The target is the oxo-4-hydroxy-4-carboxy-5-ureidoimidazoline decarboxylase domain-containing protein from a Chloroflexota bacterium.

Target sequence: MSDDLRSVFERSPTLLERLIPRLTADDSPEDVVEKTRVIIEELPETDQIAILEAHPRIGAPVSTLSEPSRREQGAEAEASVLRELMTLQAQYERAFGFRFVVFVAGRSKEQLLPVLRERLTRSRHAELRAGIDAFLAISLDRLRKARAEAR

Starting nanobody (VHH), numbered sequentially along the chain: QVQLVESGGGSVQPGESLRLSCQASGRNSYLLSAAWYRQAPGKQRELVARIFLSILPTYGDSAWGRFTISRDNTRNTVYLQMTSLNVEDTAVYYCNGEGYSRDSAKEKKSYWGRGTQVTVSS

Computed backbone of the complex, before any changes:
Amino acid sequence: MSDDLRSVFERSPTLLERLIPRLTADDSPEDVVEKTRVIIEELPETDQIAILEAHPRIGAPVSTLSEPSRREQGAEAEASVLRELMTLQAQYERAFGFRFVVFVAGRSKEQLLPVLRERLTRSRHAELRAGIDAFLAISLDRLRKARAEAR
Amino acid sequence: QVQLVESGGGSVQPGESLRLSCQASGRNSYLLSAAWYRQAPGKQRELVARIFLSILPTYGDSAWGRFTISRDNTRNTVYLQMTSLNVEDTAVYYCNGEGYSRDSAKEKKSYWGRGTQVTVSS
Repeated sequence: MSDDLRSVFERSPTLLERLIPRLTADDSPEDVVEKTRVIIEELPETDQIAILEAHPRIGAPVSTLSEPSRREQGAEAEASVLRELMTLQAQYERAFGFRFVVFVAGRSKEQLLPVLRERLTRSRHAELRAGIDAFLAISLDRLRKARAEAR
Repeated sequence: QVQLVESGGGSVQPGESLRLSCQASGRNSYLLSAAWYRQAPGKQRELVARIFLSILPTYGDSAWGRFTISRDNTRNTVYLQMTSLNVEDTAVYYCNGEGYSRDSAKEKKSYWGRGTQVTVSS
């Protein structure tokens, strides 16, 4: 069952502890993520923020990234793009009080610049929701890949 | 306890566009994944589009490239934007919501609207 679950949720052990009693043997990756979303909605905001804070910043040094995060962030970008991303992410964190999280979905770091600029224009509540949805989409993608590899 | 109400159906000519809406209400309705299904006369109900986490759409073969599903959680509403309609799109379109709640942790619940008619004719 659960080596892929432990890998995907390793930075969220309290979330995993709450999730395991809700699982059944027939749960798809989508079922797992839907159940995870219900649990997250039950958490106080501070715990939801902690979920986001466990995710690395885009452009973080490769040596600090887990293997899934390295795959998701892809190749290095030009220094000017990295500097702008780090500047915008710092602005995001000052504005909202939590880390910017996005499901990269194969986009380059340069392609994420307009995404980040647009999300800076939204309300804090909308962005907390967007961050959690992105975390869940990342988790879904990781679960799907882990199950495809085990086949 | 969860209610889904479709609107926006009607009669259009081939090539035209239509936007369907599904308003959800009831406890925890915003947690449900949402989908549009359709059923033409004499055919089985088929998936048109599904949206997961408000950001991850998937489409049935008949909808690919022409239809867009989206969700507005602030209005608790799911949309199906249909373009390039043809006669084969004539059907009753149903909104579906599925998911778990804290009261049904292991049993996925499924809810259906009454449907809205779409008719495409020349």

All structures and binding outcomes here are computed predictions, and none has been checked by experiment.

## Design 1: Tyr30Phe and Ser54Asp

Introduced together into the starting binder, Tyr30Phe in CDR1 and Ser54Asp in CDR2 are a large setback for predicted binding. Originally, Tyr30 rests against target Glu41 and Ser54 only grazes target Asp133, whereas the variant cannot be placed reliably on the target. Removing the tyrosine hydroxyl may be costly, as may putting a carboxylate near another acid, but the two effects cannot be separated. Neither mutation is kept.

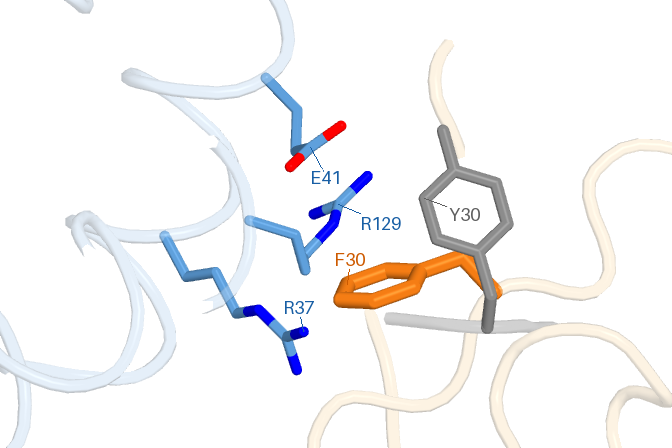
Tyr30Phe overlaid on the earlier pose, with the old side chain gray, the new one orange, and target Arg37, Glu41 and Arg129 blue. Throughout, dashed lines are the polar contacts of just the one model drawn; some don't hold up in repeat predictions, and the text doesn't count them.

## Design 2: Leu53Gly and Lys106Arg

Pairing Leu53Gly in CDR2 with Lys106Arg in CDR3 severely impairs predicted binding. In the starting binder, Leu53 lies against target Val33, Leu136 and Ala137, while Lys106 touches target Arg22 and hydrogen-bonds to the backbone of target Pro21. The variant has no dependable binding pose. Arginine preserves a charge, whereas glycine removes a hydrophobic side chain and loosens the backbone, so position 53 is the likelier cause, though this is not isolated. The starting binder stays.

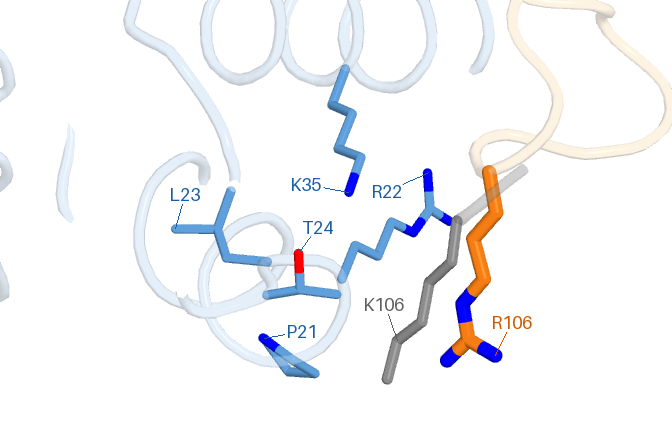
Lys106Arg near target Pro21, Arg22 and Lys35.

## Design 3: Ala105Leu

After Ala105Leu in CDR3, the modelled interface is plausibly more stable than that of the starting binder. Alanine reaches only target Arg22. Leucine keeps that contact, extends to target Lys35, Val38 and Ile39, and hydrogen-bonds to Lys35 through its own backbone. Covering this largely nonpolar stretch of helix appears to outweigh the lost contact between binder Lys106 and target Arg22. Ala105Leu is carried forward in the best design so far.

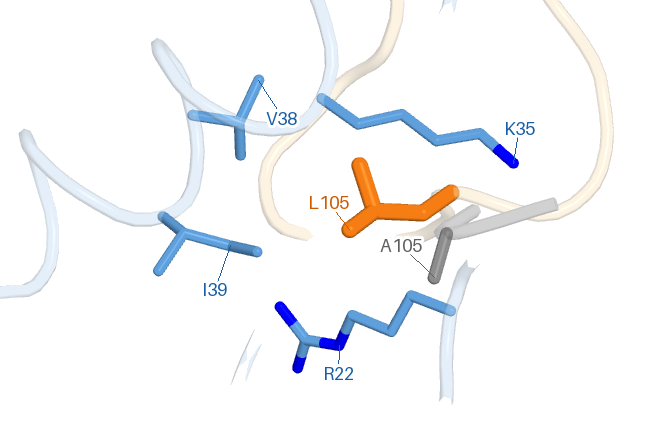
Ala105Leu with target Arg22, Lys35, Val38 and Ile39.

## Design 4: Tyr100Met and Ser101Tyr

The variant with Tyr100Met and Ser101Tyr, both in CDR3, is expected to bind far less avidly than the best design so far. Tyr100 hydrogen-bonds to target Asp31 and lies along target Asp31, Glu34 and Lys35, while Ser101 just brushes target Val38. With both replaced, no reliable complex emerges. Methionine cannot supply the hydroxyl's hydrogen bond, and a bulky ring at 101 might crowd the helix. Either could be responsible, and both are dropped.

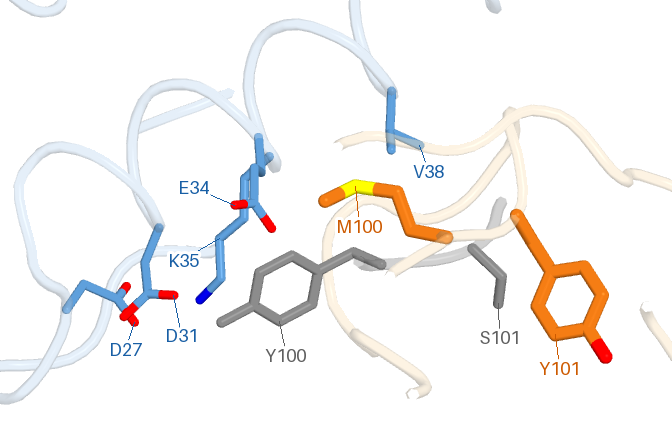
Tyr100Met and Ser101Tyr overlaid on the earlier pose, beside target Asp31, Glu34, Lys35 and Val38.

## Design 5: Leu53Pro

Introduced into the Ala105Leu binder, Leu53Pro is a major setback for predicted binding. The leucine contacts target Val33, Asp133, Leu136 and Ala137 at this stage, and the proline variant has no well-defined pose. Proline has less reach, lacks an amide hydrogen and restricts the backbone, so it may both uncover this patch and distort CDR2. Leucine is retained.

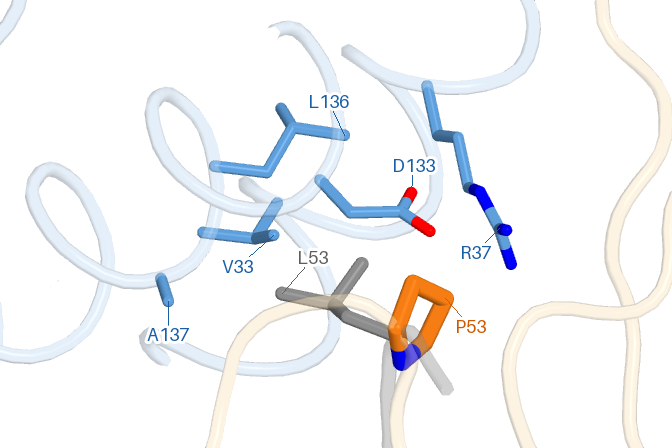
Leu53Pro superposed on the earlier pose, near target Val33, Asp133, Leu136 and Ala137.

## Design 6: Tyr100Arg

In terms of predicted binding, the Tyr100Arg variant is greatly impaired. Tyrosine offers a hydroxyl to target Asp31 and a flat ring to target Glu34 and Lys35. Arginine might seem a natural partner for the acids, yet the variant cannot be positioned with confidence. This single mutation suggests that the site needs the shape of tyrosine and the placement of its hydroxyl more than a complementary charge. Tyr100 stays.

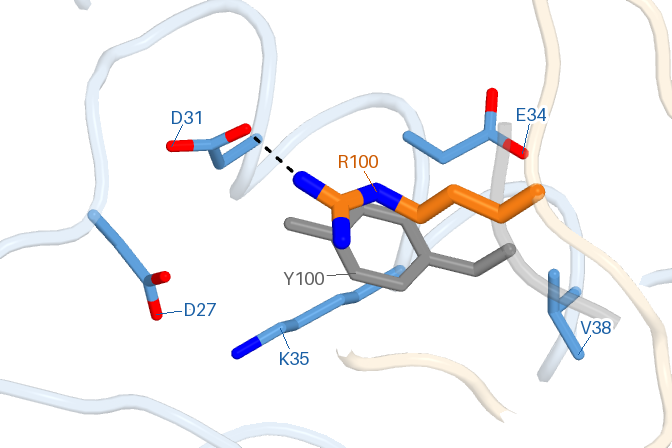
Tyr100Arg beside target Asp31, Glu34 and Lys35.

## Design 7: Leu56Glu

With Leu56Glu in CDR2, the computed interface is plausibly more stable. Leucine leans on target Phe103 and Ala137, and glutamate exchanges these contacts for a salt bridge to target Arg144. Its neighbours adjust: binder Ile55 gains target Leu136, while binder Leu53 leaves target Val33, Leu136 and Ala137 and meets Glu34. The benefit may come from the charge pair, the resettled loop or both. Leu56Glu joins Ala105Leu in the best design so far.

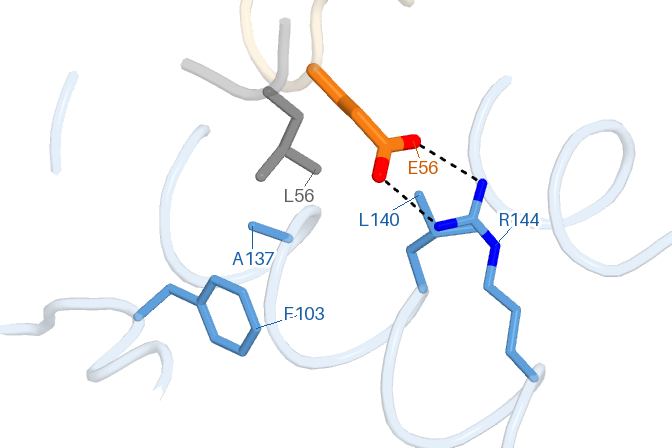
Leu56Glu with target Phe103, Ala137, Leu140 and Arg144.

## Design 8: Asn28Asp and Ser110Asn

The variant with Asn28Asp in CDR1 and Ser110Asn in CDR3 is predicted to bind more avidly than the best design so far. Neither position holds a steady contact with the target before or after, although binder Arg102 gains one with target Glu42. An indirect effect on loop shape is possible, but the contacts do not establish a cause or show which mutation matters. Both are carried forward.

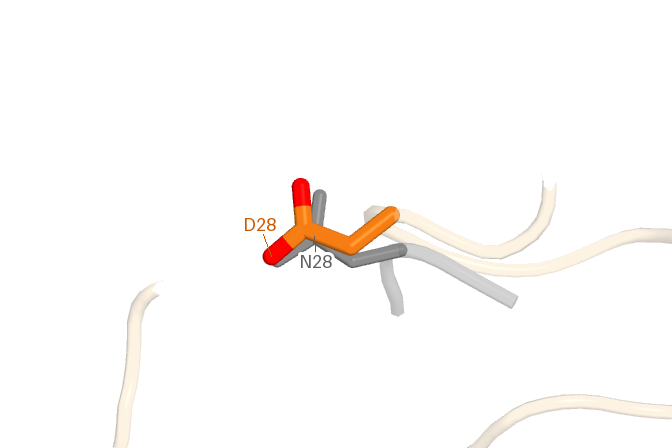
Asn28Asp, with no target residue close enough to be drawn.

## Design 9: Glu56Tyr

Placed in this updated binder, Glu56Tyr sets predicted binding back sharply. The salt bridge to target Arg144 disappears, and tyrosine instead lies against target Phe103, Ala137 and Leu140, with a hydrogen bond to the Ala137 backbone. Elsewhere, binder Leu53, Ile55 and Arg102 lose their respective contacts with target Glu34, Leu136 and Glu41. The ring's local gains apparently cannot repay the missing charge pair and the wider disturbance, so Glu56 is kept.

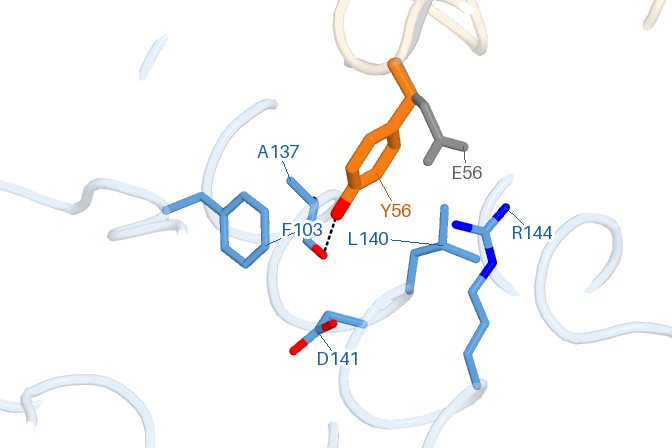
Glu56Tyr near target Phe103, Ala137, Leu140 and Arg144.

## Design 10: Glu98Leu

Predicted binding of the Glu98Leu variant is essentially unchanged. This CDR3 position only skims target Glu34, whether it holds glutamate or leucine. Removing an acid near another acid could relieve repulsion, but here the contact seems too marginal to matter. The mutation is not adopted.

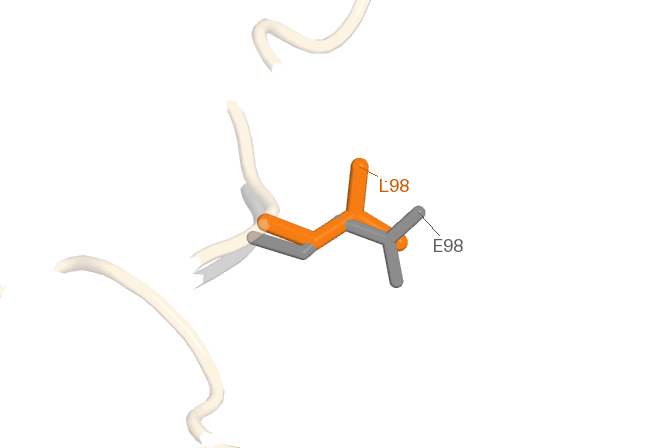
Glu98Leu, with no target residue near enough to appear.

## Design 11: Glu98Ile and Leu105Pro

After Glu98Ile and Leu105Pro, the modelled interface is plausibly as stable as before. Ile98, like glutamate, scarcely reaches target Glu34. Pro105 keeps target Arg22 but gives up the contacts with target Lys35, Val38 and Ile39, along with the backbone hydrogen bond. Meanwhile, binder Lys106 regains target Arg22 and its hydrogen bond to the backbone of target Pro21. This alternative grip may offset the loss. The best design so far keeps Glu98 and Leu105.

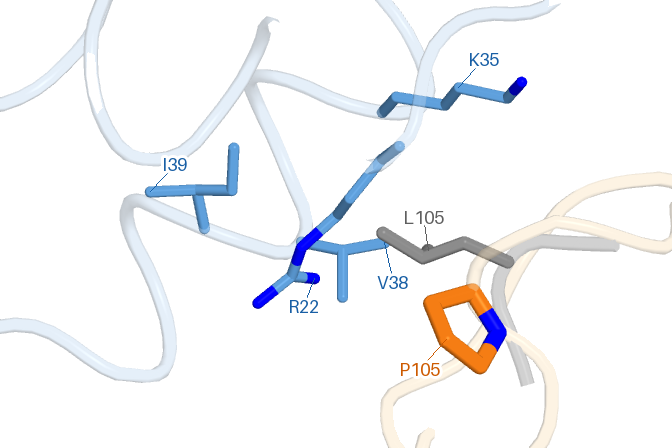
Leu105Pro with target Arg22, Lys35, Val38 and Ile39.

## Design 12: Tyr30Glu

The Tyr30Glu variant is expected to bind about as well as the best design so far. Tyr30 now hydrogen-bonds to target Glu41 and rests against both that residue and target Arg129. Glutamate loses these interactions and brings a like charge close to target Glu41, which also loses its contact with binder Arg102. These changes look unfavourable and do not explain the neutral result. Tyr30 is retained.

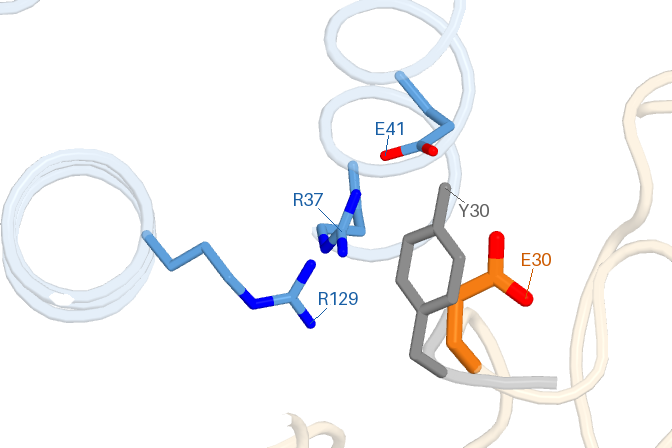
Tyr30Glu beside target Arg37, Glu41 and Arg129.

## Design 13: Glu56Asp

Introduced into the best design so far, Glu56Asp is a large setback for computed binding. Aspartate still forms the salt bridge to target Arg144, and binder Ser33 gains a hydrogen bond to target Glu34. However, binder Leu53 loses target Glu34, and binder Arg102 loses target Glu41 and Glu42. Aspartate is one methylene shorter, so maintaining the bridge may pull the binder out of position elsewhere. Charge alone appears insufficient, and glutamate stays.

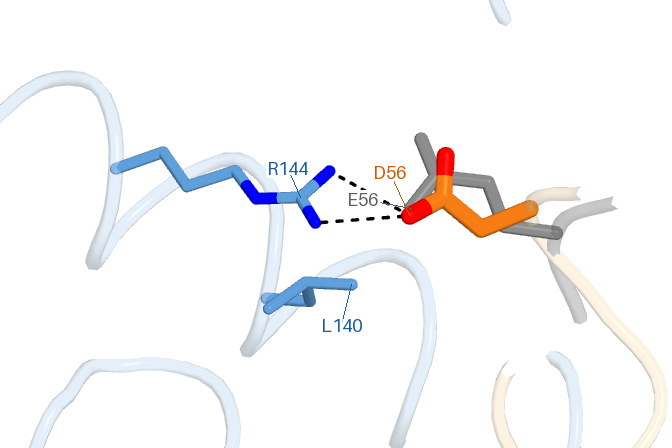
Glu56Asp with target Leu140 and Arg144.

## Design 14: Ser101Thr

As far as predicted binding goes, Ser101Thr makes little difference. Serine and threonine both make only glancing contact with target Val38. Threonine preserves the hydroxyl, and its extra methyl group seems neither to bury useful surface nor to clash. Ser101 remains.

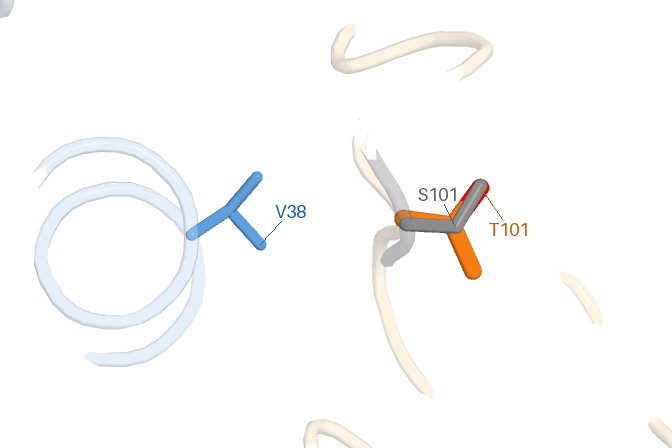
Ser101Thr next to target Val38.

## Design 15: Leu53Gln

Following Leu53Gln, the predicted interface is plausibly much less stable. Leu53 by now contacts only target Glu34, yet replacing it leaves the binder without a trustworthy pose. Glutamine is roughly similar in size but polar. Together with the glycine and proline variants, this suggests that leucine's nonpolar bulk helps seat CDR2 more than its direct contact implies. The mutation is discarded.

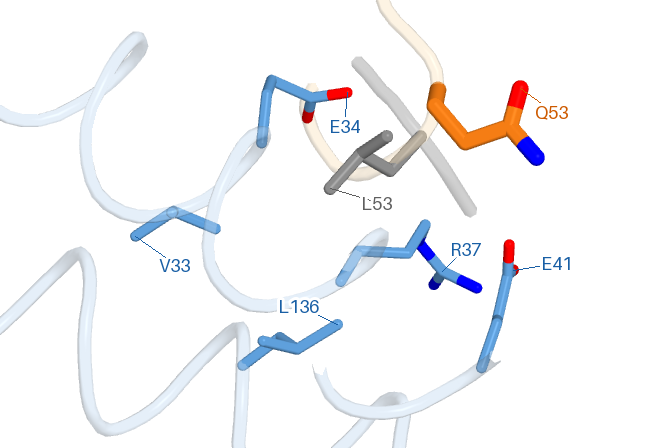
Leu53Gln near target Val33, Glu34, Arg37 and Leu136.

## Design 16: Tyr100Asn and Leu105Ala

The variant combining Tyr100Asn and Leu105Ala is predicted to bind far less avidly than the best design so far. It removes the tyrosine that bonds to target Asp31 and lies on Glu34 and Lys35, and trims the leucine that spans target Arg22, Lys35, Val38 and Ile39. No convincing pose remains. Design 3 already favours leucine over alanine at 105, and asparagine is probably too short to stand in for tyrosine, so both may contribute. Neither is kept.

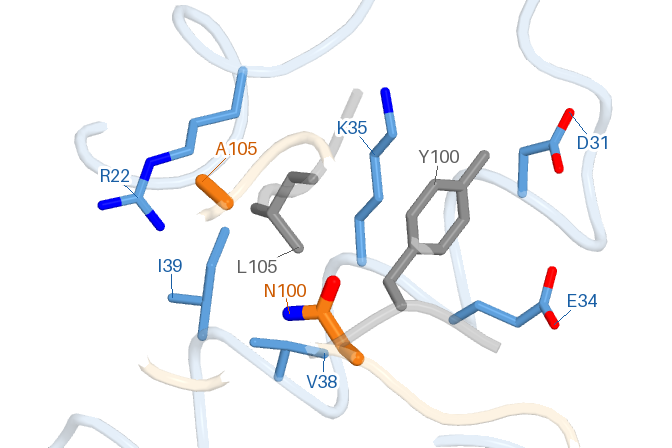
Tyr100Asn and Leu105Ala overlaid on the earlier pose, with target Arg22, Asp31, Glu34, Lys35, Val38 and Ile39.

## Design 17: Tyr30Leu

In this binder, Tyr30Leu is a severe setback for predicted binding. Tyrosine contacts target Glu41 and Arg129 and donates a hydrogen bond to the former, while the leucine variant finds no reliable placement. Since glutamate is tolerated here, that hydrogen bond cannot be the whole explanation. A purely nonpolar side chain may simply suit these charged surroundings poorly. Tyr30 stays.

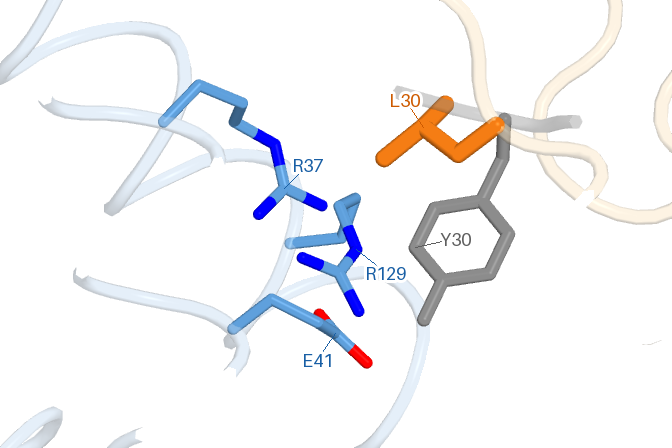
Tyr30Leu superposed on the earlier pose, beside target Arg37, Glu41 and Arg129.

## Design 18: Tyr30Arg

Predicted binding of the Tyr30Arg variant is impaired. Like tyrosine, arginine touches target Glu41 and Arg129. It forms a salt bridge to Glu41 and a hydrogen bond from its backbone to target Arg37, but also puts a positive charge near target Arg129. Binder Leu32 gains target Val33, Glu34 and Arg37, while binder Leu31 loses target Arg37 and Glu41, and binder Phe52 loses target Val33. Repulsion and the rearranged contacts may together outweigh the new bridge. The mutation is not adopted.

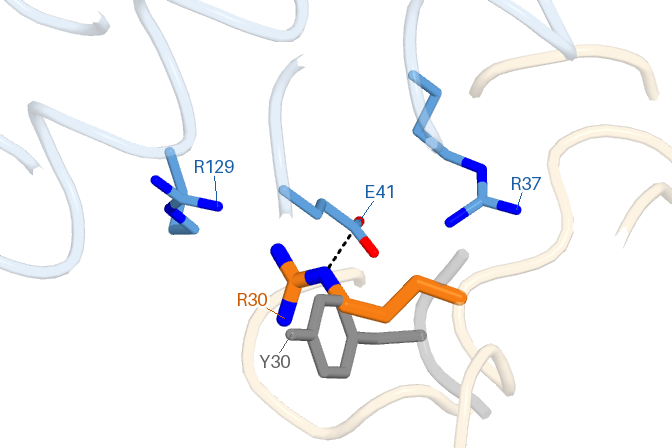
Tyr30Arg with target Arg37, Glu41 and Arg129.

## What the target wants from a binder

The best design overall is Design 8, which carries Asn28Asp, Leu56Glu, Ala105Leu and Ser110Asn. Its interface is modelled with confidence, and its predicted binding is far better than that of the starting nanobody.

Final sequence: QVQLVESGGGSVQPGESLRLSCQASGRDSYLLSAAWYRQAPGKQRELVARIFLSIEPTYGDSAWGRFTISRDNTRNTVYLQMTSLNVEDTAVYYCNGEGYSRDSLKEKKNYWGRGTQVTVSS

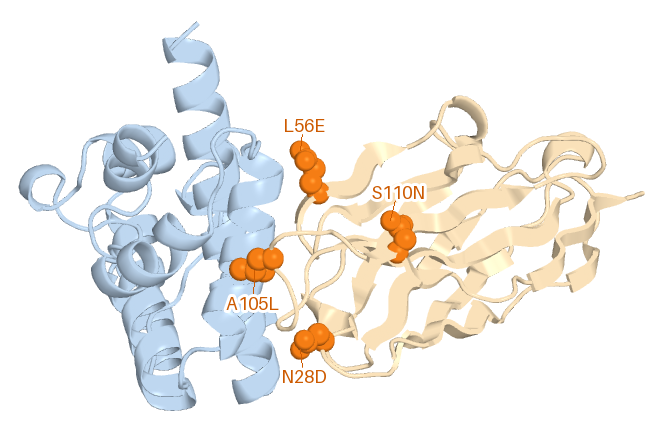
The whole final complex, with the target pale blue, the binder pale orange and the side chains that differ from the start as orange spheres.

The predictions favour a binder that covers the nonpolar patches of the target's helices and meets nearby charges with side chains of suitable reach. In CDR3, this means tyrosine at 100, bonded to target Asp31, and leucine rather than alanine at 105, against target Val38 and Ile39. Proline at 105 is tolerated alongside Glu98Ile. Binder Arg102 lies along target Val38, Glu41 and Glu42, and binder Lys108 forms salt bridges to target Asp31 and Glu34, although neither position is varied.

In CDR2, the predictions favour leucine at 53 and glutamate at 56, the latter paired with target Arg144. Binder Phe52 and Ile55, also unvaried, provide nonpolar cover for target Val33, Leu136, Ala137 and Leu140. In CDR1, Tyr30 and Leu31 meet the target around Glu41, and glutamate at 30 does about as well as tyrosine.

The mutations tried at binder positions 98 and 101 bring no predicted gain, while Asp28 and Asn110 are supported only as a pair. The predictions argue against leucine or arginine at 30, proline or glutamine at 53, aspartate or tyrosine at 56, and arginine at 100. Glycine at 53 and methionine or asparagine at 100 are also suspect, though seen only with other mutations. Throughout, a salt bridge is favoured only when the rest of the binder can remain well seated around it.